# Side-chain swaps in a minibinder against the Obg OCT domain

The target is the OCT domain of the GTPase Obg from Corynebacterium jeikeium.

Target sequence: EFEVEADPSAEDAFIVRGEKIERWIRQTDFENDEAVGYLADRLAKAGVEEALYKAGADAGSEVTIGEITFEWDP

Starting binder: GLTPLEQLRELAREVREITKEAEAGKISTEEALKKFNEILEKIDKIVNLSEEEIKKAKEQFKEALKIKNKKYAIMKIRNIALNVIREAINRVQ

Computed backbone of the complex, before any changes:
């Protein structure tokens, strides 16, 4: 279970919150491309990608989950 | 003059810029931390942060500096600062 909301600190930035989603982030080695790809697949299957689109995000939007921020590249 | 919301968003832009400079190696982690502390002071002038809020943010900065991976440490400090700004924005809206 997760929530997506607009980040009030910028116009094209979003925050994804959820205990399980944030745990996946903490467990991912972001220097490992295969691990990052696996995380992306898990996020998509959980519906995070669809929810970001519905919230108004697009390719290049800033997304923060937990303490990690990245440029969304769907 | 800028509204409190506009001032806080400008500070958020500054936080993001500082992060980019630190990630590019243009400034050291210590220089970035100094700038983030200055931003915290500016937020305080806009929304009058409590002593507890200021102390918590500074302790979180110090804990993040203990992280050996410097890119990760900078990202964590960035998001600590942005969280303070996000909460401040919510208070002025």

Every structure and binding outcome here was computed, and none was measured.

## Round 1: Y72M

In terms of predicted binding, Y72M improved on the starting design and became the reference, the design to beat. In binder helix 4, tyrosine and methionine both rested against target I68. The contacts did not explain the gain, though flexible methionine may have fitted the branched isoleucine better.

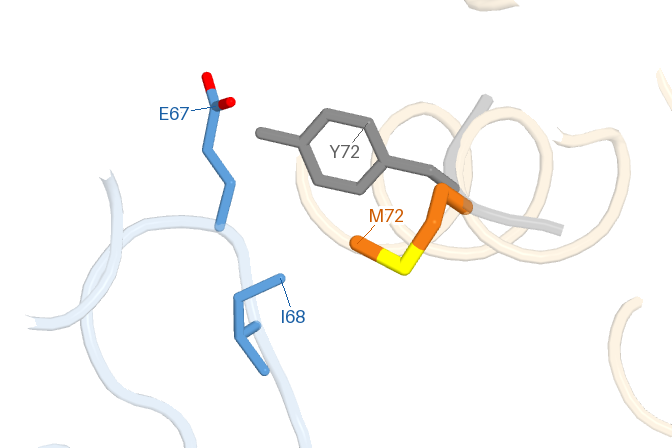
Y72M near target E67 and I68, with the old side chain gray, the new one orange and target residues blue. Only one of the repeated predictions is pictured each time, with dashes for its possible hydrogen bonds; only those that persist from model to model count as bonds in the text.

## Round 2: R16K, N69Y and R86A

In silico, this variant's affinity fell far below the reference, and it could not be placed reliably on the target. Binder R16, in helix 1, had formed salt bridges with target D7 and E62 and hydrogen bonds with S9. The binder's loop residue N69 had bonded to target E31, while R86, in helix 4, had paired with D7 and touched P8 and I15. Lysine offers fewer hydrogen bond donors than arginine and alanine has no charge, but no swap could be blamed individually.

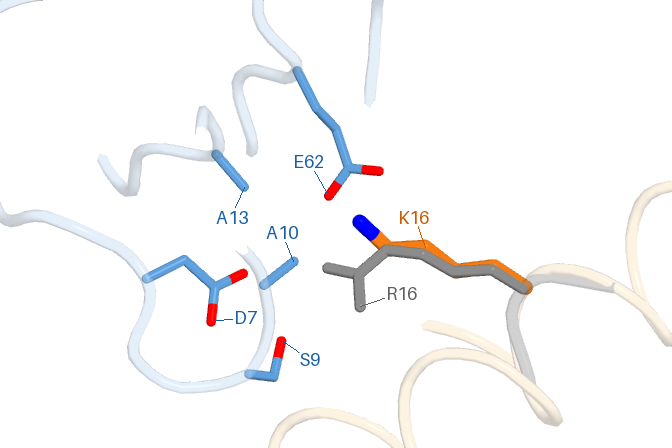
R16K laid onto the earlier pose, near target D7, S9 and E62.

## Round 3: R9S, R16H and M72L

This variant was predicted to be strongly affinity-lowering, with no dependable binding mode. Binder R9, in helix 1, had bonded to the backbone of target P8 and touched A10, and binder M72 had covered target I68. Histidine, shorter and mostly uncharged, probably could not replace R16's salt bridges, though the other swaps may have contributed.

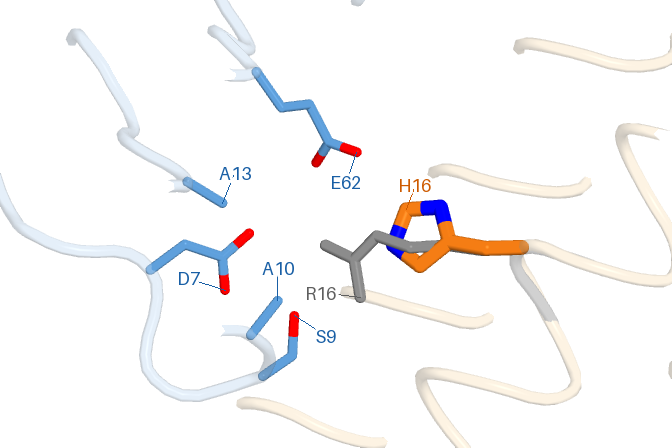
R16H laid onto the earlier pose, near target D7, S9 and E62.

## Round 4: L5A, K76L and R78A

Grafting these swaps onto the reference greatly loosened its modelled grip. Binder position 5 made no lasting contact either way. In helix 4, L76 still touched target E67 but lacked lysine's salt bridge. A78 gave up arginine's salt bridge to target E62 and its hydrogen bond and packing with T69, making it the likeliest cause.

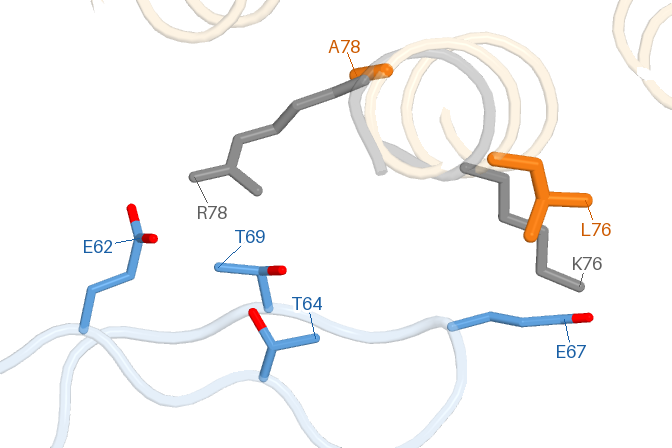
R78A and K76L near target E62, T64, E67 and T69.

## Round 5: R9I, E23Q and I67A

For predicted binding, this trio was an improvement, and it became the reference, with M72 retained. Binder I9 only grazed target P8 and S9, losing arginine's hydrogen bond. Binder positions 23, in helix 1, and 67, in a loop, had no consistent target contact before or after. The contacts did not account for the gain.

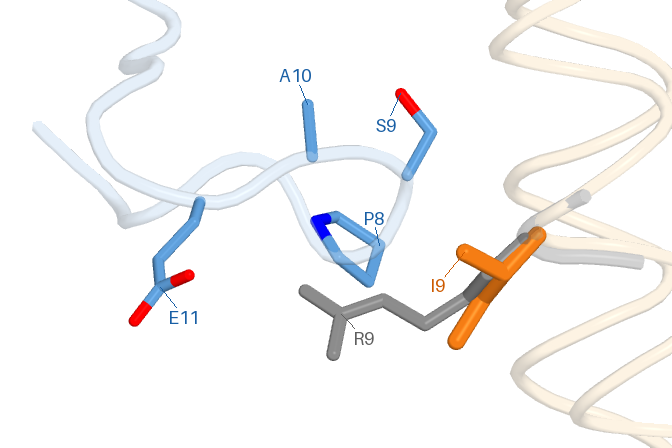
R9I near target P8, S9, A10 and E11.

## Round 6: M75Q

The M75Q variant's computed affinity declined sharply from the reference. In binder helix 4, methionine had lain against target I68 and T69, whereas glutamine hydrogen-bonded to the T69 backbone. That bond apparently could not pay for putting a polar amide where a hydrophobic side chain had fitted.

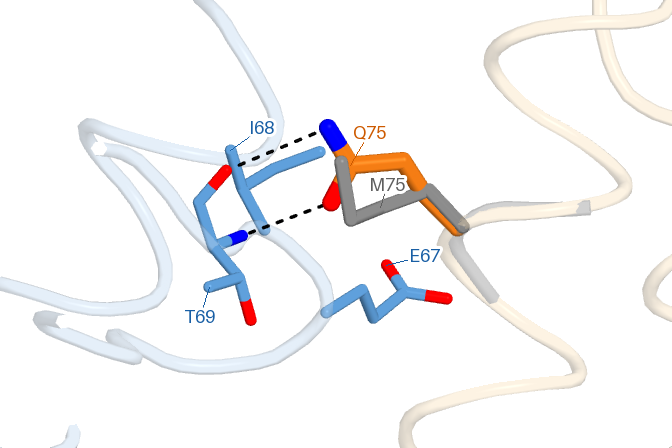
M75Q near target E67, I68 and T69.

## Round 7: M72Y, N79W and I89Y

The prediction marked this variant as strongly affinity-lowering. In binder helix 4, Y72 reached target F30 as well as I68, while Y89 kept isoleucine's contact with P8 but not S9. Binder N79 had hydrogen-bonded to target T69 and the E67 backbone; tryptophan instead bonded to the G66 backbone and leaned on E67 and I68.

The binder's loop made new backbone-mediated bonds to target F30 and E31, but lost N69's original bond. Binder A12 also left target S9, and M75 left target T69. The bulky rings together may have unsettled the fit.

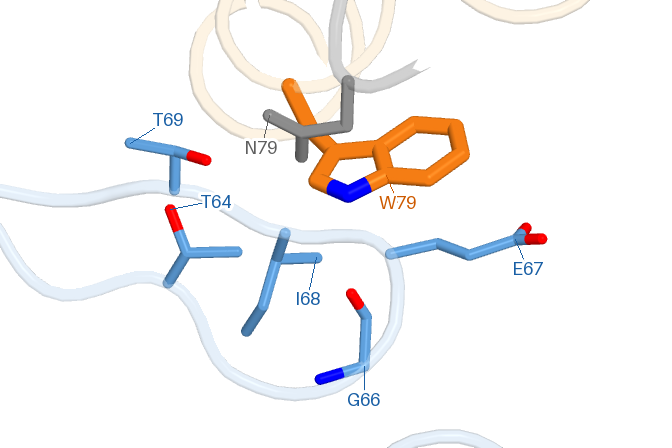
N79W near target G66, E67, I68 and T69.

## Round 8: K62E, N69S and M75Q

Adding these swaps to the reference greatly weakened its predicted hold. Binder position 62, in helix 3, stayed clear of the target, and the shorter S69 lost the bond to target E31. Binder Q75 bonded to the target T69 backbone and this time also touched I68. Since M75Q had been costly alone, it could explain much of the drop.

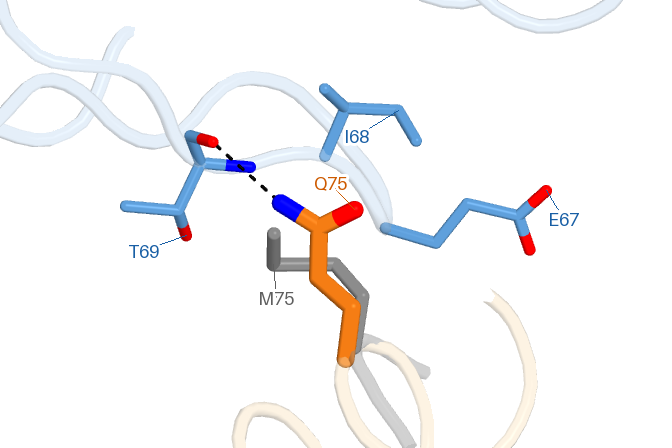
M75Q near target E67, I68 and T69.

## Round 9: E59D

In terms of modelled binding, E59D was neither a gain nor a loss, and the reference stood. The swap shortened a side chain in binder helix 3 while keeping its charge, and neither version engaged the target.

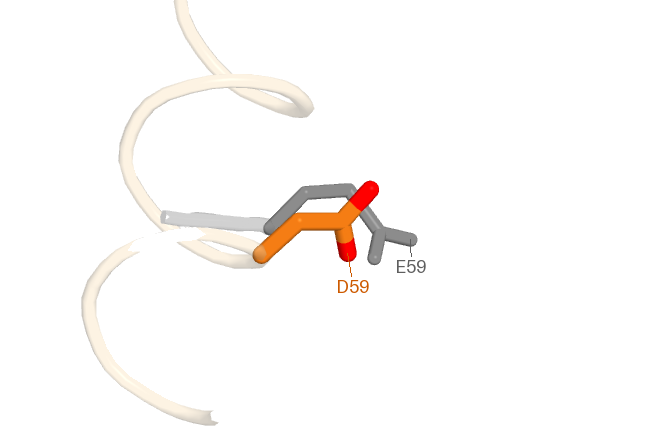
E59D, with no target residue close enough to be drawn.

## Round 10: N79K

In silico, the N79K variant's affinity dropped far below the reference, leaving no trustworthy pose. Asparagine's compact amide, which both donates and accepts hydrogen bonds, had linked to target T69 and the E67 backbone. Lysine is longer and only donates, so it probably could not reproduce that geometry, despite the acidic target residue nearby.

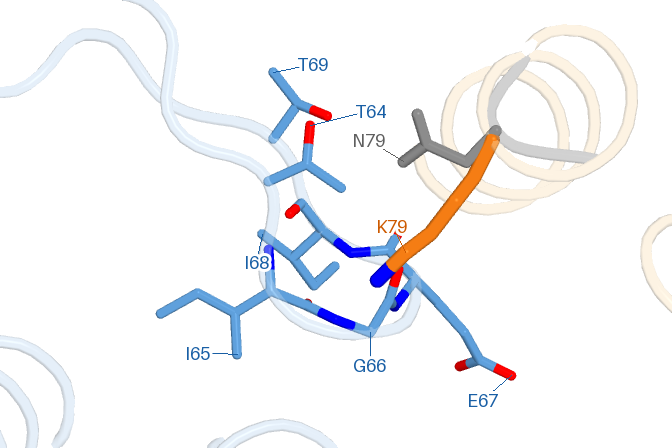
N79K laid onto the earlier pose, near target E67, I68 and T69.

## Round 11: I9R

Variant I9R was predicted to be affinity-preserving and was not adopted. Arginine replaced a glancing contact with its former hydrogen bond to the target P8 backbone, to no clear benefit. This suggested that the gain in round 5 owed more to E23Q, I67A or both.

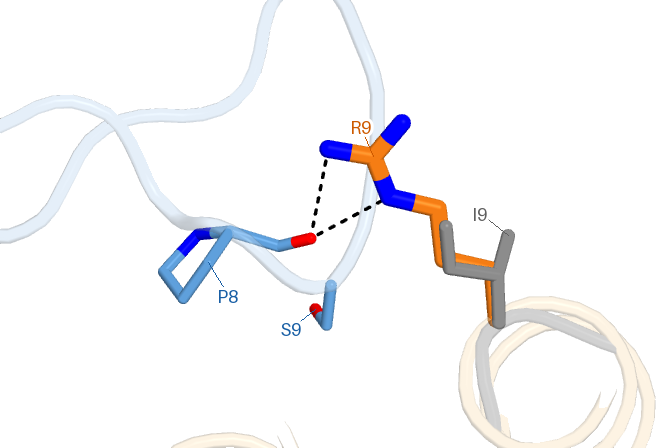
I9R near target P8 and S9.

## Round 12: K76L

Grafting K76L onto the reference left its computed grip about the same, so lysine stayed. Leucine still lay against target E67, and the lost salt bridge seemed dispensable, perhaps because water competed for those charges. This strengthened the case against R78A in round 4, although L5A was never separated from it.

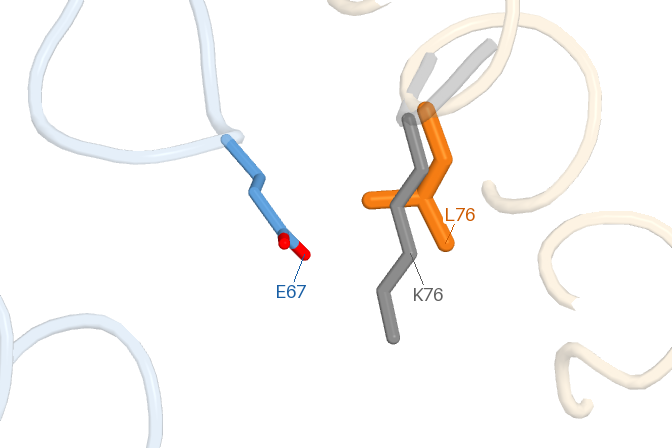
K76L beside target E67.

## Round 13: E59D, K76L and N90R

For predicted binding, this combination was level with the reference and was not kept. Binder D59 and L76 behaved as they had alone. In helix 4, R90 formed a salt bridge with target E5 where asparagine had made no regular contact, but the added charge pair brought no evident advantage.

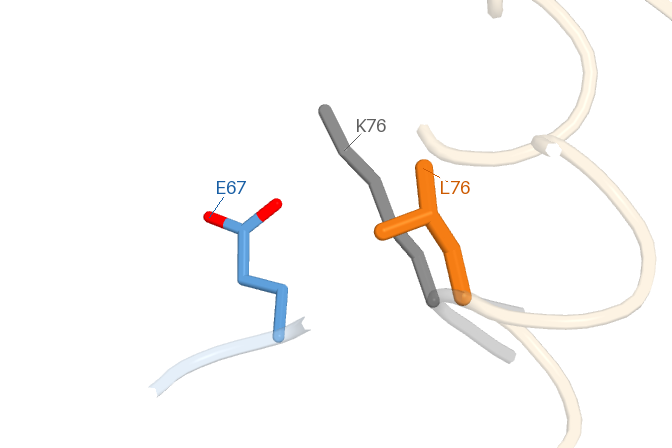
K76L beside target E67.

## Round 14: K68L, N69D and N79D

This variant's computed affinity declined steeply from the reference. In the binder's loop, L68 newly touched target E31 and bonded to it through its backbone, while D69 lost its hold on E31. Binder D79 traded asparagine's bonds for contact with target I68 and T69 and a bond to the T69 backbone.

The pose shifted. Binder R78 gained a bond to the target T69 backbone and R86 reached T64, but R16 lost target D7, M72 lost I68 and M75 lost T69. Repulsion between the new aspartates and target E31 and E67 was a plausible cause.

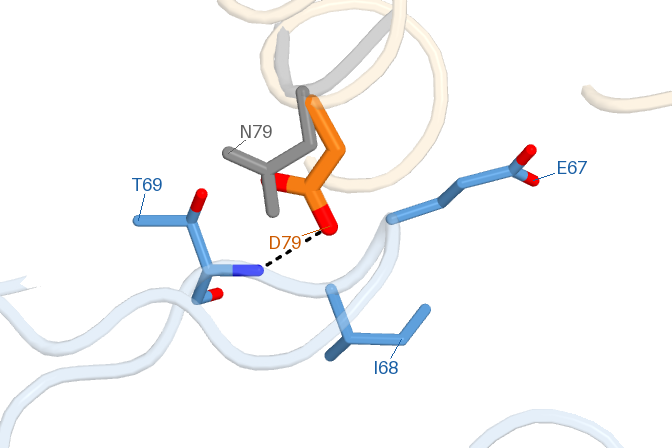
N79D near target E67, I68 and T69, with the old binder laid onto the new pose.

## Round 15: A12Y, N69R and R78H

The prediction classed this variant as strongly affinity-lowering, with its placement uncertain. Binder A12, in helix 1, had sat against target S9, where tyrosine may have been too large. The other swaps replaced the partner of target E31 and the arginine joining target E62 and T69. Any of them could have contributed.

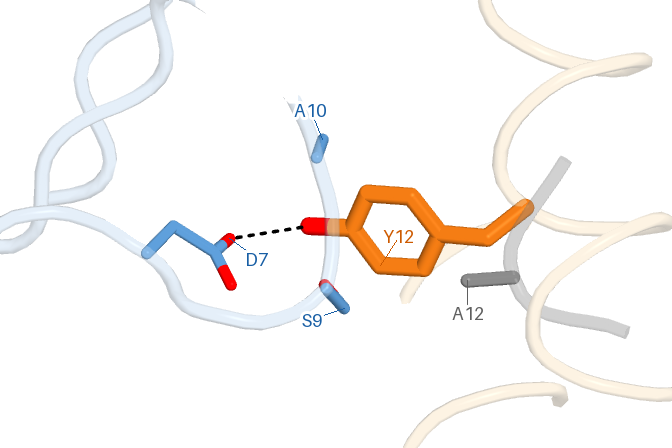
A12Y near target D7, S9 and A10.

## Round 16: N69Q

Introducing N69Q left the reference's modelled grip essentially unchanged, and it was not carried forward. The longer glutamine rested against target E31 instead of hydrogen-bonding to it, so that particular bond appeared unnecessary.

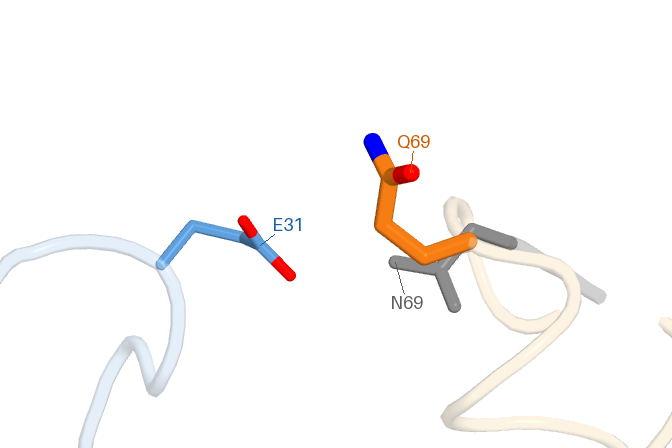
N69Q beside target E31.

## Round 17: I9A, K76G and N79D

In terms of predicted binding, this set was a large step backward and gave no credible docking. Binder I9 had only brushed the target, but K76 and N79 had both engaged target E67. Glycine may have weakened helix 4, and aspartate, which lacks asparagine's donor group, may have been repelled by E67. These effects were not separated.

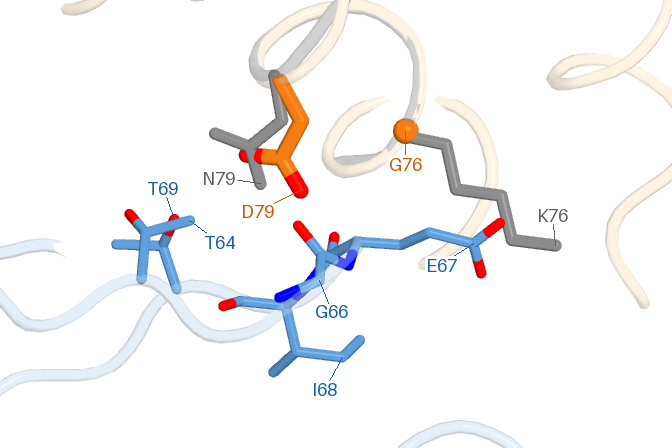
N79D and K76G laid onto the earlier pose, near target E67, I68 and T69.

## The resulting design

The best design came from round 5 and carried R9I, E23Q, I67A and Y72M. It was predicted to bind far better than the start, with a confidently modelled interface.

Final binder: GLTPLEQLIELAREVREITKEAQAGKISTEEALKKFNEILEKIDKIVNLSEEEIKKAKEQFKEALKAKNKKMAIMKIRNIALNVIREAINRVQ

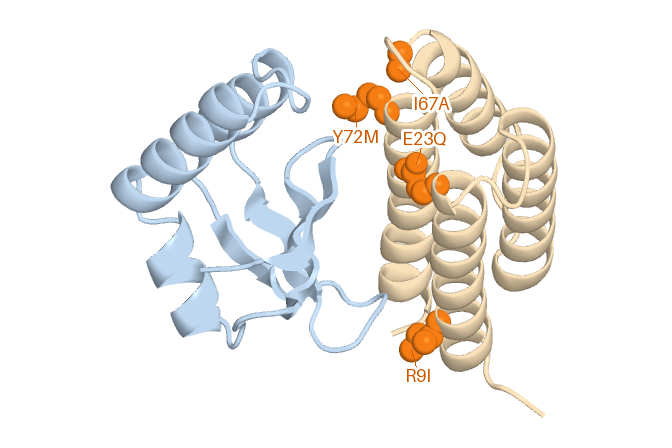
The final complex, with the target pale blue, the binder pale orange and side chains that differ from the start as orange spheres.

## What this target wants

The predictions favor flexible hydrophobic side chains over target I68 and a small neutral amide beside it. Methionine beat tyrosine at binder position 72 and glutamine at 75. N79 bonded to target T69 and the E67 backbone, and every variant replacing it fared far worse, including lysine alone.

They also favor keeping binder R16, R78 and R86 against target D7 and E62, along with small A12 and hydrophobic I89 against the target loop around P8 and S9. That evidence is less direct, since these residues changed only in combinations.

Binder positions 9, 59, 69, 76 and 90 tolerated certain swaps without predicted gain, while Q23 and A67 are worth retaining together. The predictions argue against glutamine at 75, charge at 79 and several bulky rings at once, and an extra hydrogen bond or salt bridge did not by itself make a design better.